# Swapping residues in a nanobody against phosphohistidine phosphatase

The target is phosphohistidine phosphatase from Actinomycetes.

Target sequence: MAIAQHRLVIVRHAKSAWPEGVPDLRRPLGERGLRDAPAIGRWLRERIGQVDMVLCSPALRTRQTWELAAAELDDPPAPRFDDRVYAAGAGELLGVIRELPEDTGTAVVVGHNPALQDFVELLTGKALEMKTSAIAVVAWPRGWVDAAARVAVLEEHATPRG

Starting nanobody, numbered sequentially along the chain: EVQLVESGGGVVQPGGSLRLSCAASGFTLSKNTMYWYRQAAGIERELIAAIDAEGDIYYVDSVKGRFTISRDNSENTMYLQMNSLRAEDTGLYYCAREGPLFRGGRIIGTSISWGQGTLVTVSS

Predicted complex (target, then binder):
């Protein structure tokens, strides 16, 4: 197999709720998000197939998004939680991606705007609106350590809804 | 040093309008969840509006349609446009910032920083 198939699947969490007295880190998905998160999983199953690694923000809404999406997949990997996905900007995310093991074919990142939207633009040069539950699939022909601005190709963009 | 300075409060007639400002320093306002709270005399503060780092906005039902939260990232300032003011809107209005709290390089929660408040009086 050619090593040109490093794919990063960038997922913005599904719609969150605003319950009283709940800090941002612990805000859960709302009713819309609970319907949409499984739709993310079904989309990934149909369009992506095998997922080798998942990086997830520790926020409850991103954890719930992945948990519900992963239930639709056949053999999803356990997510790895990385605080930088919660708090970092697009440039810092580039550094996070460069740390991925080179034998990772397809990695999923579940995170937040504006960082994810800016990150898609950083990688591909395309300004793309990343609504809640949006997915952007980007790929490049080189290793993860070589991830850089404007070298990736946007392969697919979708906003699954349940 | 995180600082939040509210301004724009004052005395206004019922049905009137005010625009509150929350000038932030020591952090990037657009990268944090920001809140407007109000506190009437003798009552605990209540959350009335919020905007998170992602631009998602919340209003409590009592102000929905009358109040608009916004921010100007170039000025590092958040606003609350208050229209159709009522006597029950009288109170001290605070802005607040919620940021991540770390221990040992790991996120363990968030913390809240408060401004000093600005007084809004709607004469009935």

All structures and outcomes here come from computational prediction rather than measurement.

## 1. Y35V

Binder Y35, in CDR1, only grazes target W18 and D24. Does Y35V undermine the predicted binding of the starting design, the first running best?

Result: Yes, predicted binding weakens, so Y35 stays. V35 has no steady target contact, binder T33 loses its hydrogen bond to target D24, and binder T33 and E98 stop packing there. Binder P100 does gain contact with target Y86. The tyrosine probably helps by holding its neighbors in place.

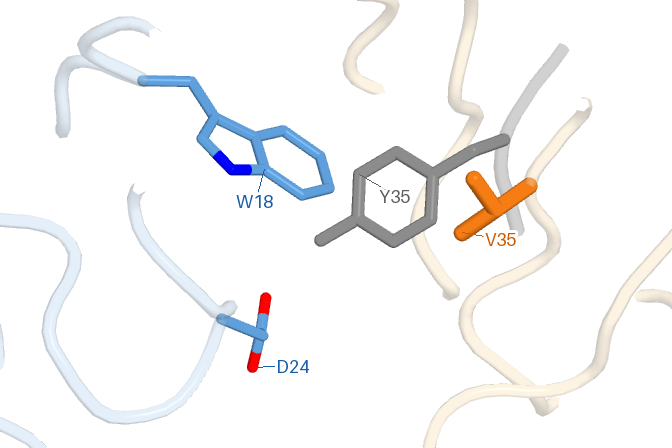
Y35V, with the old side chain in gray, the new one in orange, and target W18 and D24 in blue. These views use one predicted model apiece and draw its polar contacts as dashes; the text counts only contacts that most of the models share.

## 2. I107W

Binder I107, in CDR3, rests against target L25, D83 and Y86, and its backbone hydrogen-bonds to D83. Which is predicted to bind more tightly, the I107W variant or the running best?

Result: The running best. W107 touches target L25, P58 and D83 but gives up Y86 and the backbone hydrogen bond. The salt bridge from binder R106 to target D83 also disappears. The bulky indole may push this stretch of loop out of position.

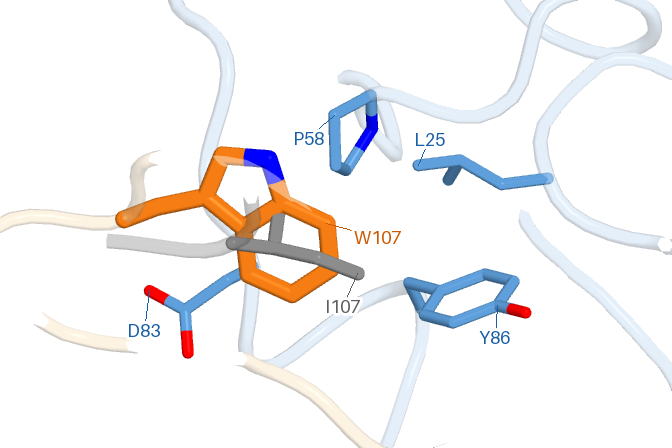
I107W beside target L25, P58, D83 and Y86.

## 3. E98R

Binder E98, in CDR3, lies against target loop residues P23 and D24 and hydrogen-bonds to the D24 backbone. With E98R as the only difference, would predicted binding remain the same?

Result: No, it falls sharply, and the nanobody can no longer be placed reliably on the target. Glutamate can accept a hydrogen bond from a backbone amide, a role that the longer, positive arginine probably cannot fill.

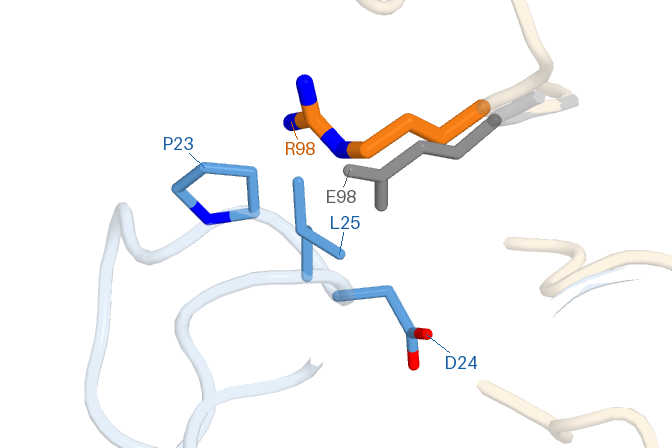
E98R laid onto the earlier design's pose, with target P23, D24 and L25.

## 4. E98Y, I107L and G109S

In the binder's CDR3, E98 meets target P23 and D24, I107 meets target L25, D83 and Y86, and G109 brushes L25. Would you expect E98Y, I107L and G109S together to improve, impair or maintain binding?

Result: They are predicted to impair it severely, leaving no trustworthy pose. Losing the glutamate is a plausible cause, given E98R, but the three effects cannot be separated.

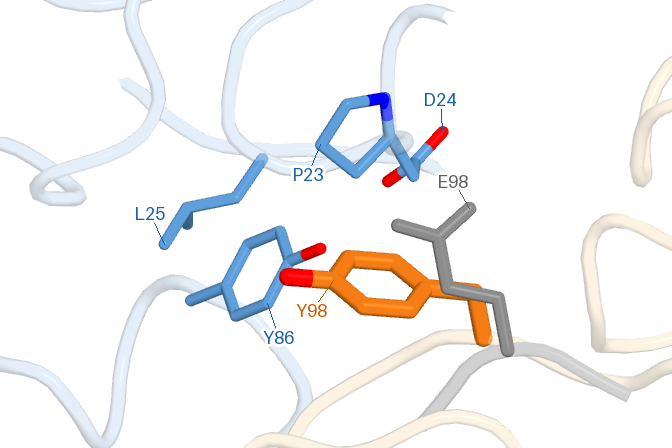
E98Y with target P23, D24, L25 and Y86.

## 5. E54Y

Binder E54, in CDR2, forms salt bridges with target R12 and R61 and hydrogen bonds with target H13, H112 and the N113 backbone. Could E54Y boost predicted affinity?

Result: No, predicted affinity drops steeply and the pose becomes uncertain. A cluster of arginines and histidines suits a compact negative group, and a neutral aromatic ring probably matches neither its charge nor its shape.

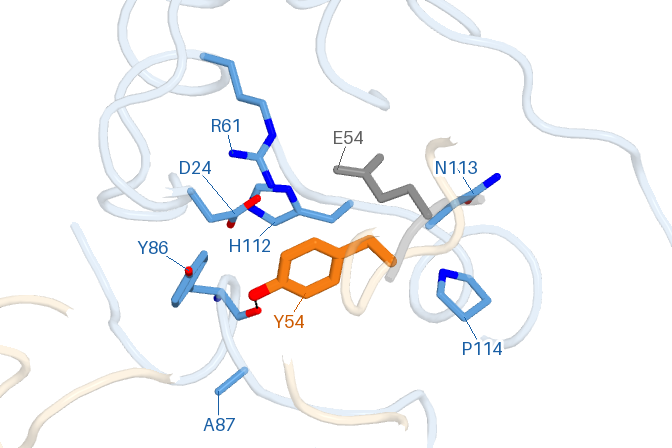
E54Y among target residues including R61, Y86, H112 and N113.

## 6. P100A

Binder P100, in CDR3, makes only glancing contact with target Y86. Would P100A hurt how the binder is predicted to stick?

Result: No, it is predicted to help, and this variant becomes the running best. A100 still only skims target Y86, but binder F102 now packs against target A87. Removing proline's backbone constraint may let the loop settle more favorably.

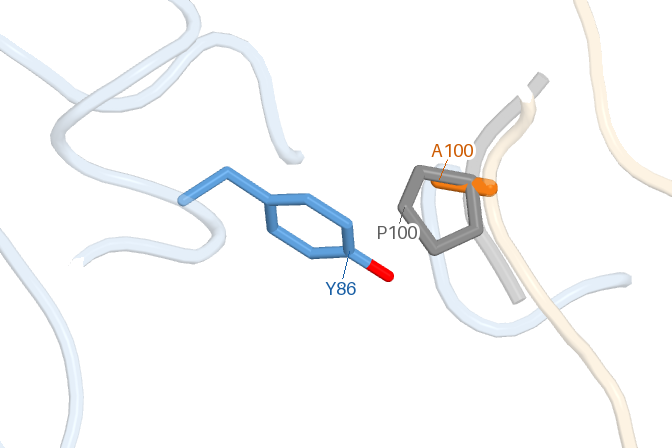
P100A next to target Y86.

## 7. I107F

Binder I107 packs against target L25, D83 and Y86, with a backbone hydrogen bond to D83. Does I107F undermine what the running best does well?

Result: Yes, predicted binding is far weaker, and no dependable pose emerges. Phenylalanine is hydrophobic too, so this result and I107W suggest that the site depends on side-chain shape and accommodates aromatic rings poorly.

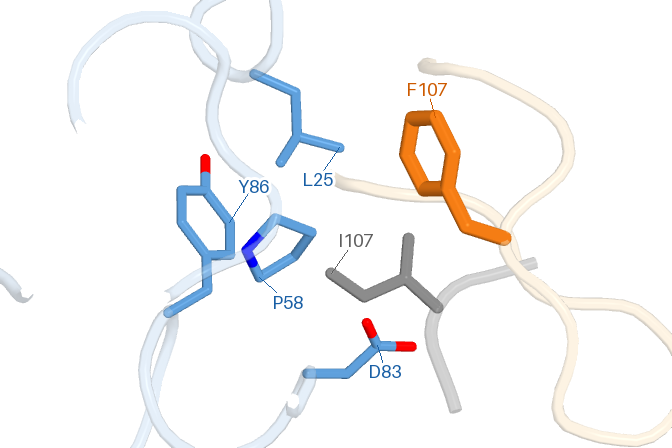
I107F superimposed on the earlier design's pose, with target L25, P58, D83 and Y86.

## 8. Y58F

Binder Y58, in CDR2, leans against target W18. Comparing the Y58F variant with the running best, which has the tighter predicted binding?

Result: Neither, as they look about equivalent, and Y58 is retained. F58 keeps the contact with target W18, which suggests that the ring does the packing and the hydroxyl adds little.

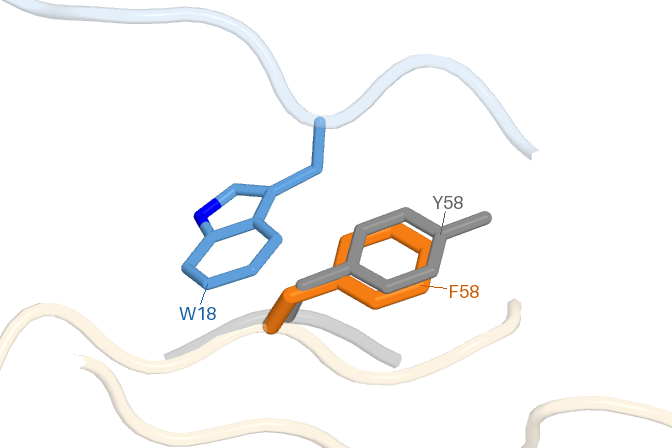
Y58F alongside target W18.

## 9. N32H, T33V and F102W

In CDR1, binder N32 has no steady target contact, while T33 touches target W18 and D24 and hydrogen-bonds to D24. In CDR3, binder F102 meets target A87. With N32H, T33V and F102W as the only differences, would predicted binding stay the same?

Result: No, it increases, and all three swaps enter the running best. H32 makes no steady contact, V33 keeps both packing partners without the hydrogen bond, and W102 reaches target D83 as well as A87. That hydrogen bond therefore seems dispensable here. Broader packing by the indole may help, but no single swap can take the credit.

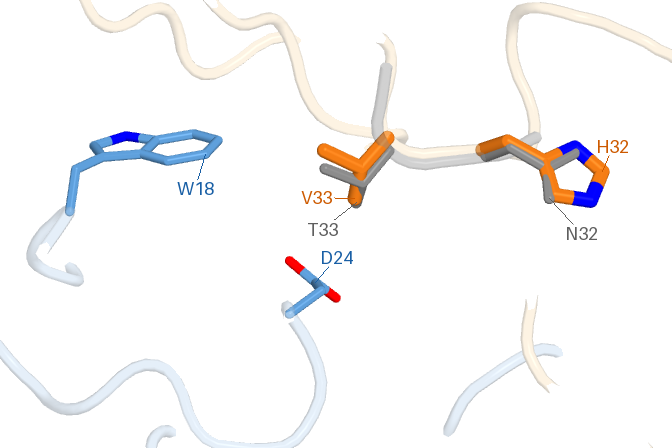
T33V and N32H, shown with target W18 and D24.

## 10. E54S, Y58R and W102N

Binder E54 engages the target's arginine and histidine cluster, Y58 touches target W18, and W102 touches target D83 and A87. What is your estimate: do E54S, Y58R and W102N improve, impair or maintain binding?

Result: They greatly impair predicted binding, and the nanobody's placement is unreliable. Serine lacks glutamate's reach and charge, and two aromatic side chains vanish as well. Any of these losses could contribute.

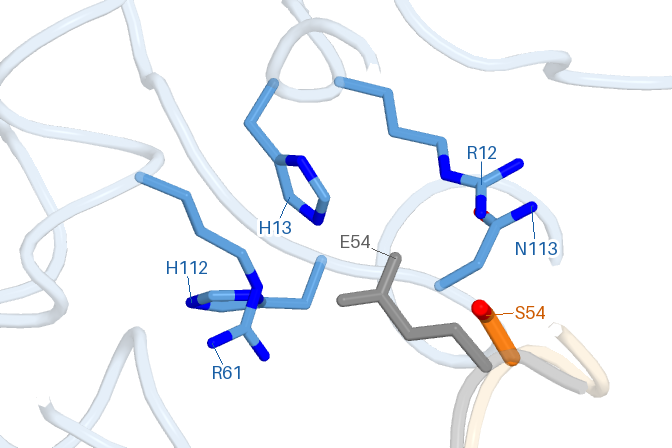
E54S laid onto the earlier design's pose, with target R12, H13, R61, H112 and N113.

## 11. I57F, Y58V and I107L

In CDR2, binder I57 grazes target W18 and Y58 packs against it, while binder I107 contacts target L25, D83 and Y86. Could I57F, Y58V and I107L raise predicted affinity?

Result: No, they are predicted to reduce it greatly. F57 has no steady contact, V58 still touches target W18, and L107 keeps target D83 and Y86 but loses L25. Binder E54 also loses target H112, and binder D56 loses its hydrogen bond to target W18. The altered shapes may disturb nearby polar contacts, though the responsible swap is unclear.

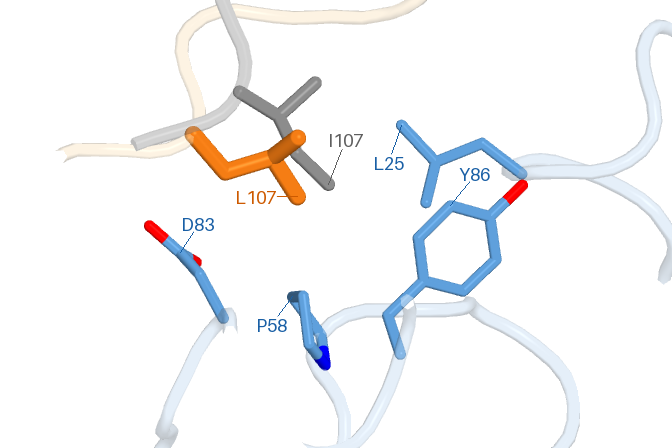
I107L near target L25, P58, D83 and Y86.

## 12. G99A

Binder G99, in CDR3, has no consistent contact with the target. Would G99A hurt the binder's predicted hold?

Result: No, it is expected to help, and G99A joins the running best. A99 makes no steady contact either, so contacts do not explain the gain. Alanine is less flexible than glycine and may favor the loop's bound shape.

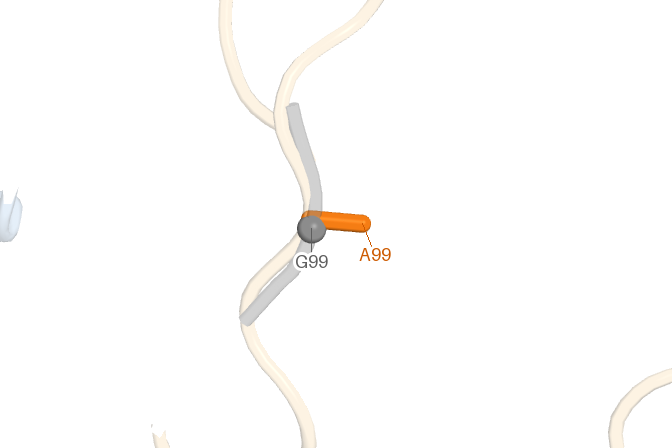
G99A, with no target residue close enough to be drawn.

## 13. E54L

Binder E54 pairs with target R12 and R61 and hydrogen-bonds to target H13, H112 and N113. Does E54L undermine the running best's predicted binding?

Result: Yes, severely, and no clear pose remains. Leucine is close to glutamate in size, but its side chain forms neither salt bridges nor hydrogen bonds. Together with the tyrosine and serine variants, this points to the carboxylate as the feature that matters.

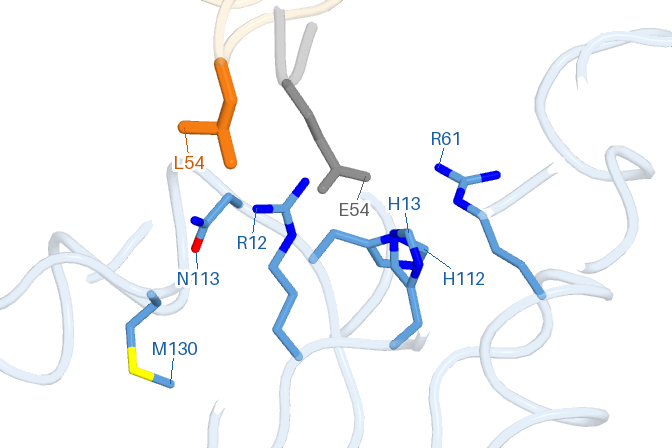
E54L among target R12, H13, R61, H112, N113 and M130.

## 14. D52F

Binder D52, in CDR2, touches target W18 and forms a salt bridge with target R27, while sitting near the like charge of target D24. Which is expected to bind more tightly, the D52F variant or the running best?

Result: The running best, by a wide predicted margin. The variant's placement is too uncertain to read contacts from. Losing the salt bridge and adding bulk probably outweigh any relief from charge repulsion.

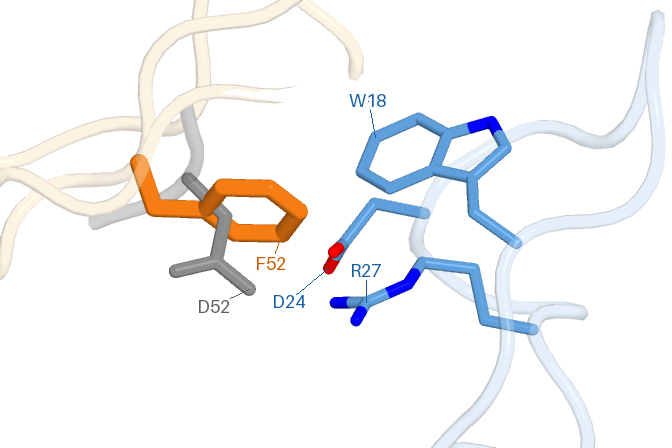
D52F with target W18, D24 and R27.

## 15. D52N, I107D and T110F

Binder D52 sits by target W18, D24 and R27. In the binder's CDR3, I107 packs against target L25, D83 and Y86, and T110 just reaches target P23. If D52N, I107D and T110F were the only differences, would predicted binding hold steady?

Result: No, it decreases, and the pose shifts. N52 hydrogen-bonds to target D24 but loses W18 and R27, D107 has no steady contact, and F110 packs against target P23 and L25. Among other changes, binder D56 loses its salt bridge with target K15. Target D83 may repel the new aspartate, although this variant does not isolate that effect.

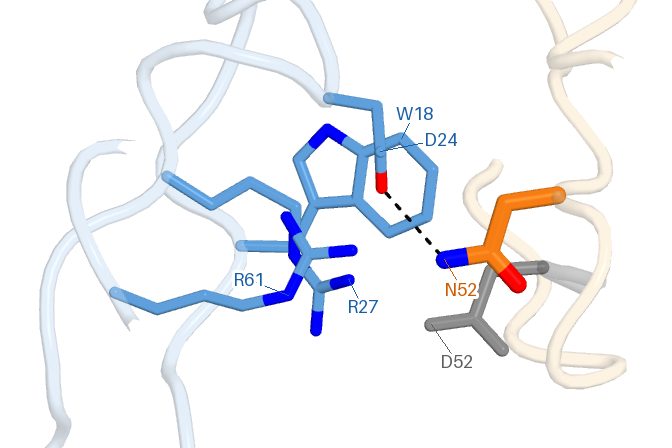
D52N beside target W18, D24, R27 and R61.

## 16. I107W

Binder I107 still contacts target L25, D83 and Y86, but its loop now carries A99, A100 and W102. In this setting, is I107W expected to improve, impair or maintain binding?

Result: It strongly impairs predicted binding, this time without a reliable pose. The swaps carried forward apparently make no room for tryptophan here.

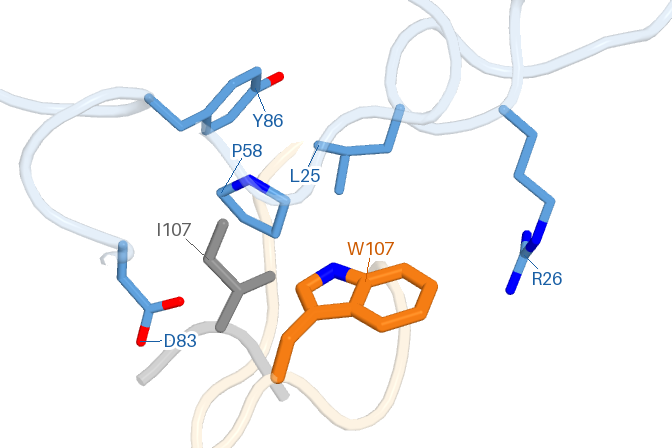
I107W with target L25, R26, P58, D83 and Y86.

## 17. D56Y

Binder D56, in CDR2, forms salt bridges with target K15 and R27, and both hydrogen-bonds to and packs against target W18. Could D56Y boost predicted affinity?

Result: No, predicted affinity is far lower and the pose is unresolved, so D56 stays. Tyrosine could in principle pack against tryptophan, but that probably cannot replace two salt bridges.

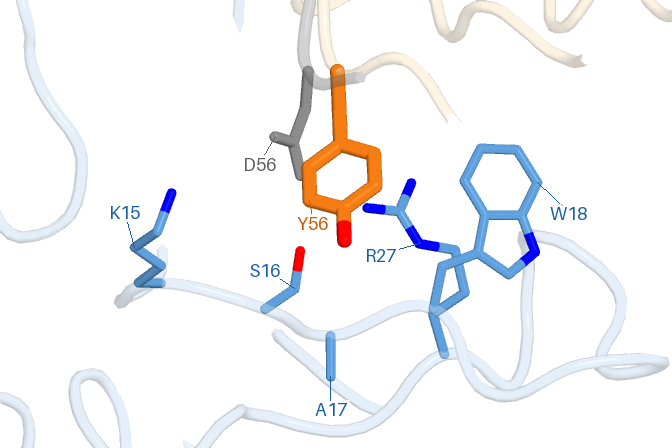
D56Y near target K15, S16, A17, W18 and R27.

## The final design and what this target wants

The overall best is variant 12, which carries N32H, T33V, G99A, P100A and F102W. It is predicted to bind far better than the starting nanobody, and its interface is modelled with confidence.

Final sequence: EVQLVESGGGVVQPGGSLRLSCAASGFTLSKHVMYWYRQAAGIERELIAAIDAEGDIYYVDSVKGRFTISRDNSENTMYLQMNSLRAEDTGLYYCAREAALWRGGRIIGTSISWGQGTLVTVSS

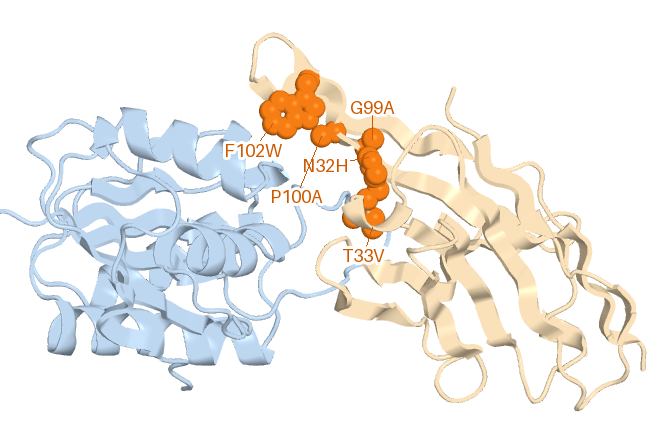
The final complex, with the target in pale blue, the binder in pale orange, and side chains that differ from the start as orange spheres.

The predictions favor an acidic CDR2 facing the target's positive residues. Binder E54 pairs with target R12 and R61 beside H13 and H112, binder D52 with target R27, and binder D56 with target K15 and R27. Target W18 supplies a packing surface for binder V33, A50 and Y58, and either tyrosine or phenylalanine serves at position 58.

In the binder's CDR3, the predictions favor glutamate at 98, bonded to the target D24 backbone, and isoleucine at 107, fitted against target L25, D83 and Y86. Binder R106 and W102 add a salt bridge and packing at target D83. The gains come from around the main contacts: alanines at binder 99 and 100, which may tune the loop's shape, and H32, V33 and W102 as a group.

The predictions argue against removing the acids at binder 52, 54, 56 or 98, placing an aromatic ring at 107, or trimming Y35 to valine. Leucine and aspartate at 107 also appear only in poorer variants, though always alongside other swaps.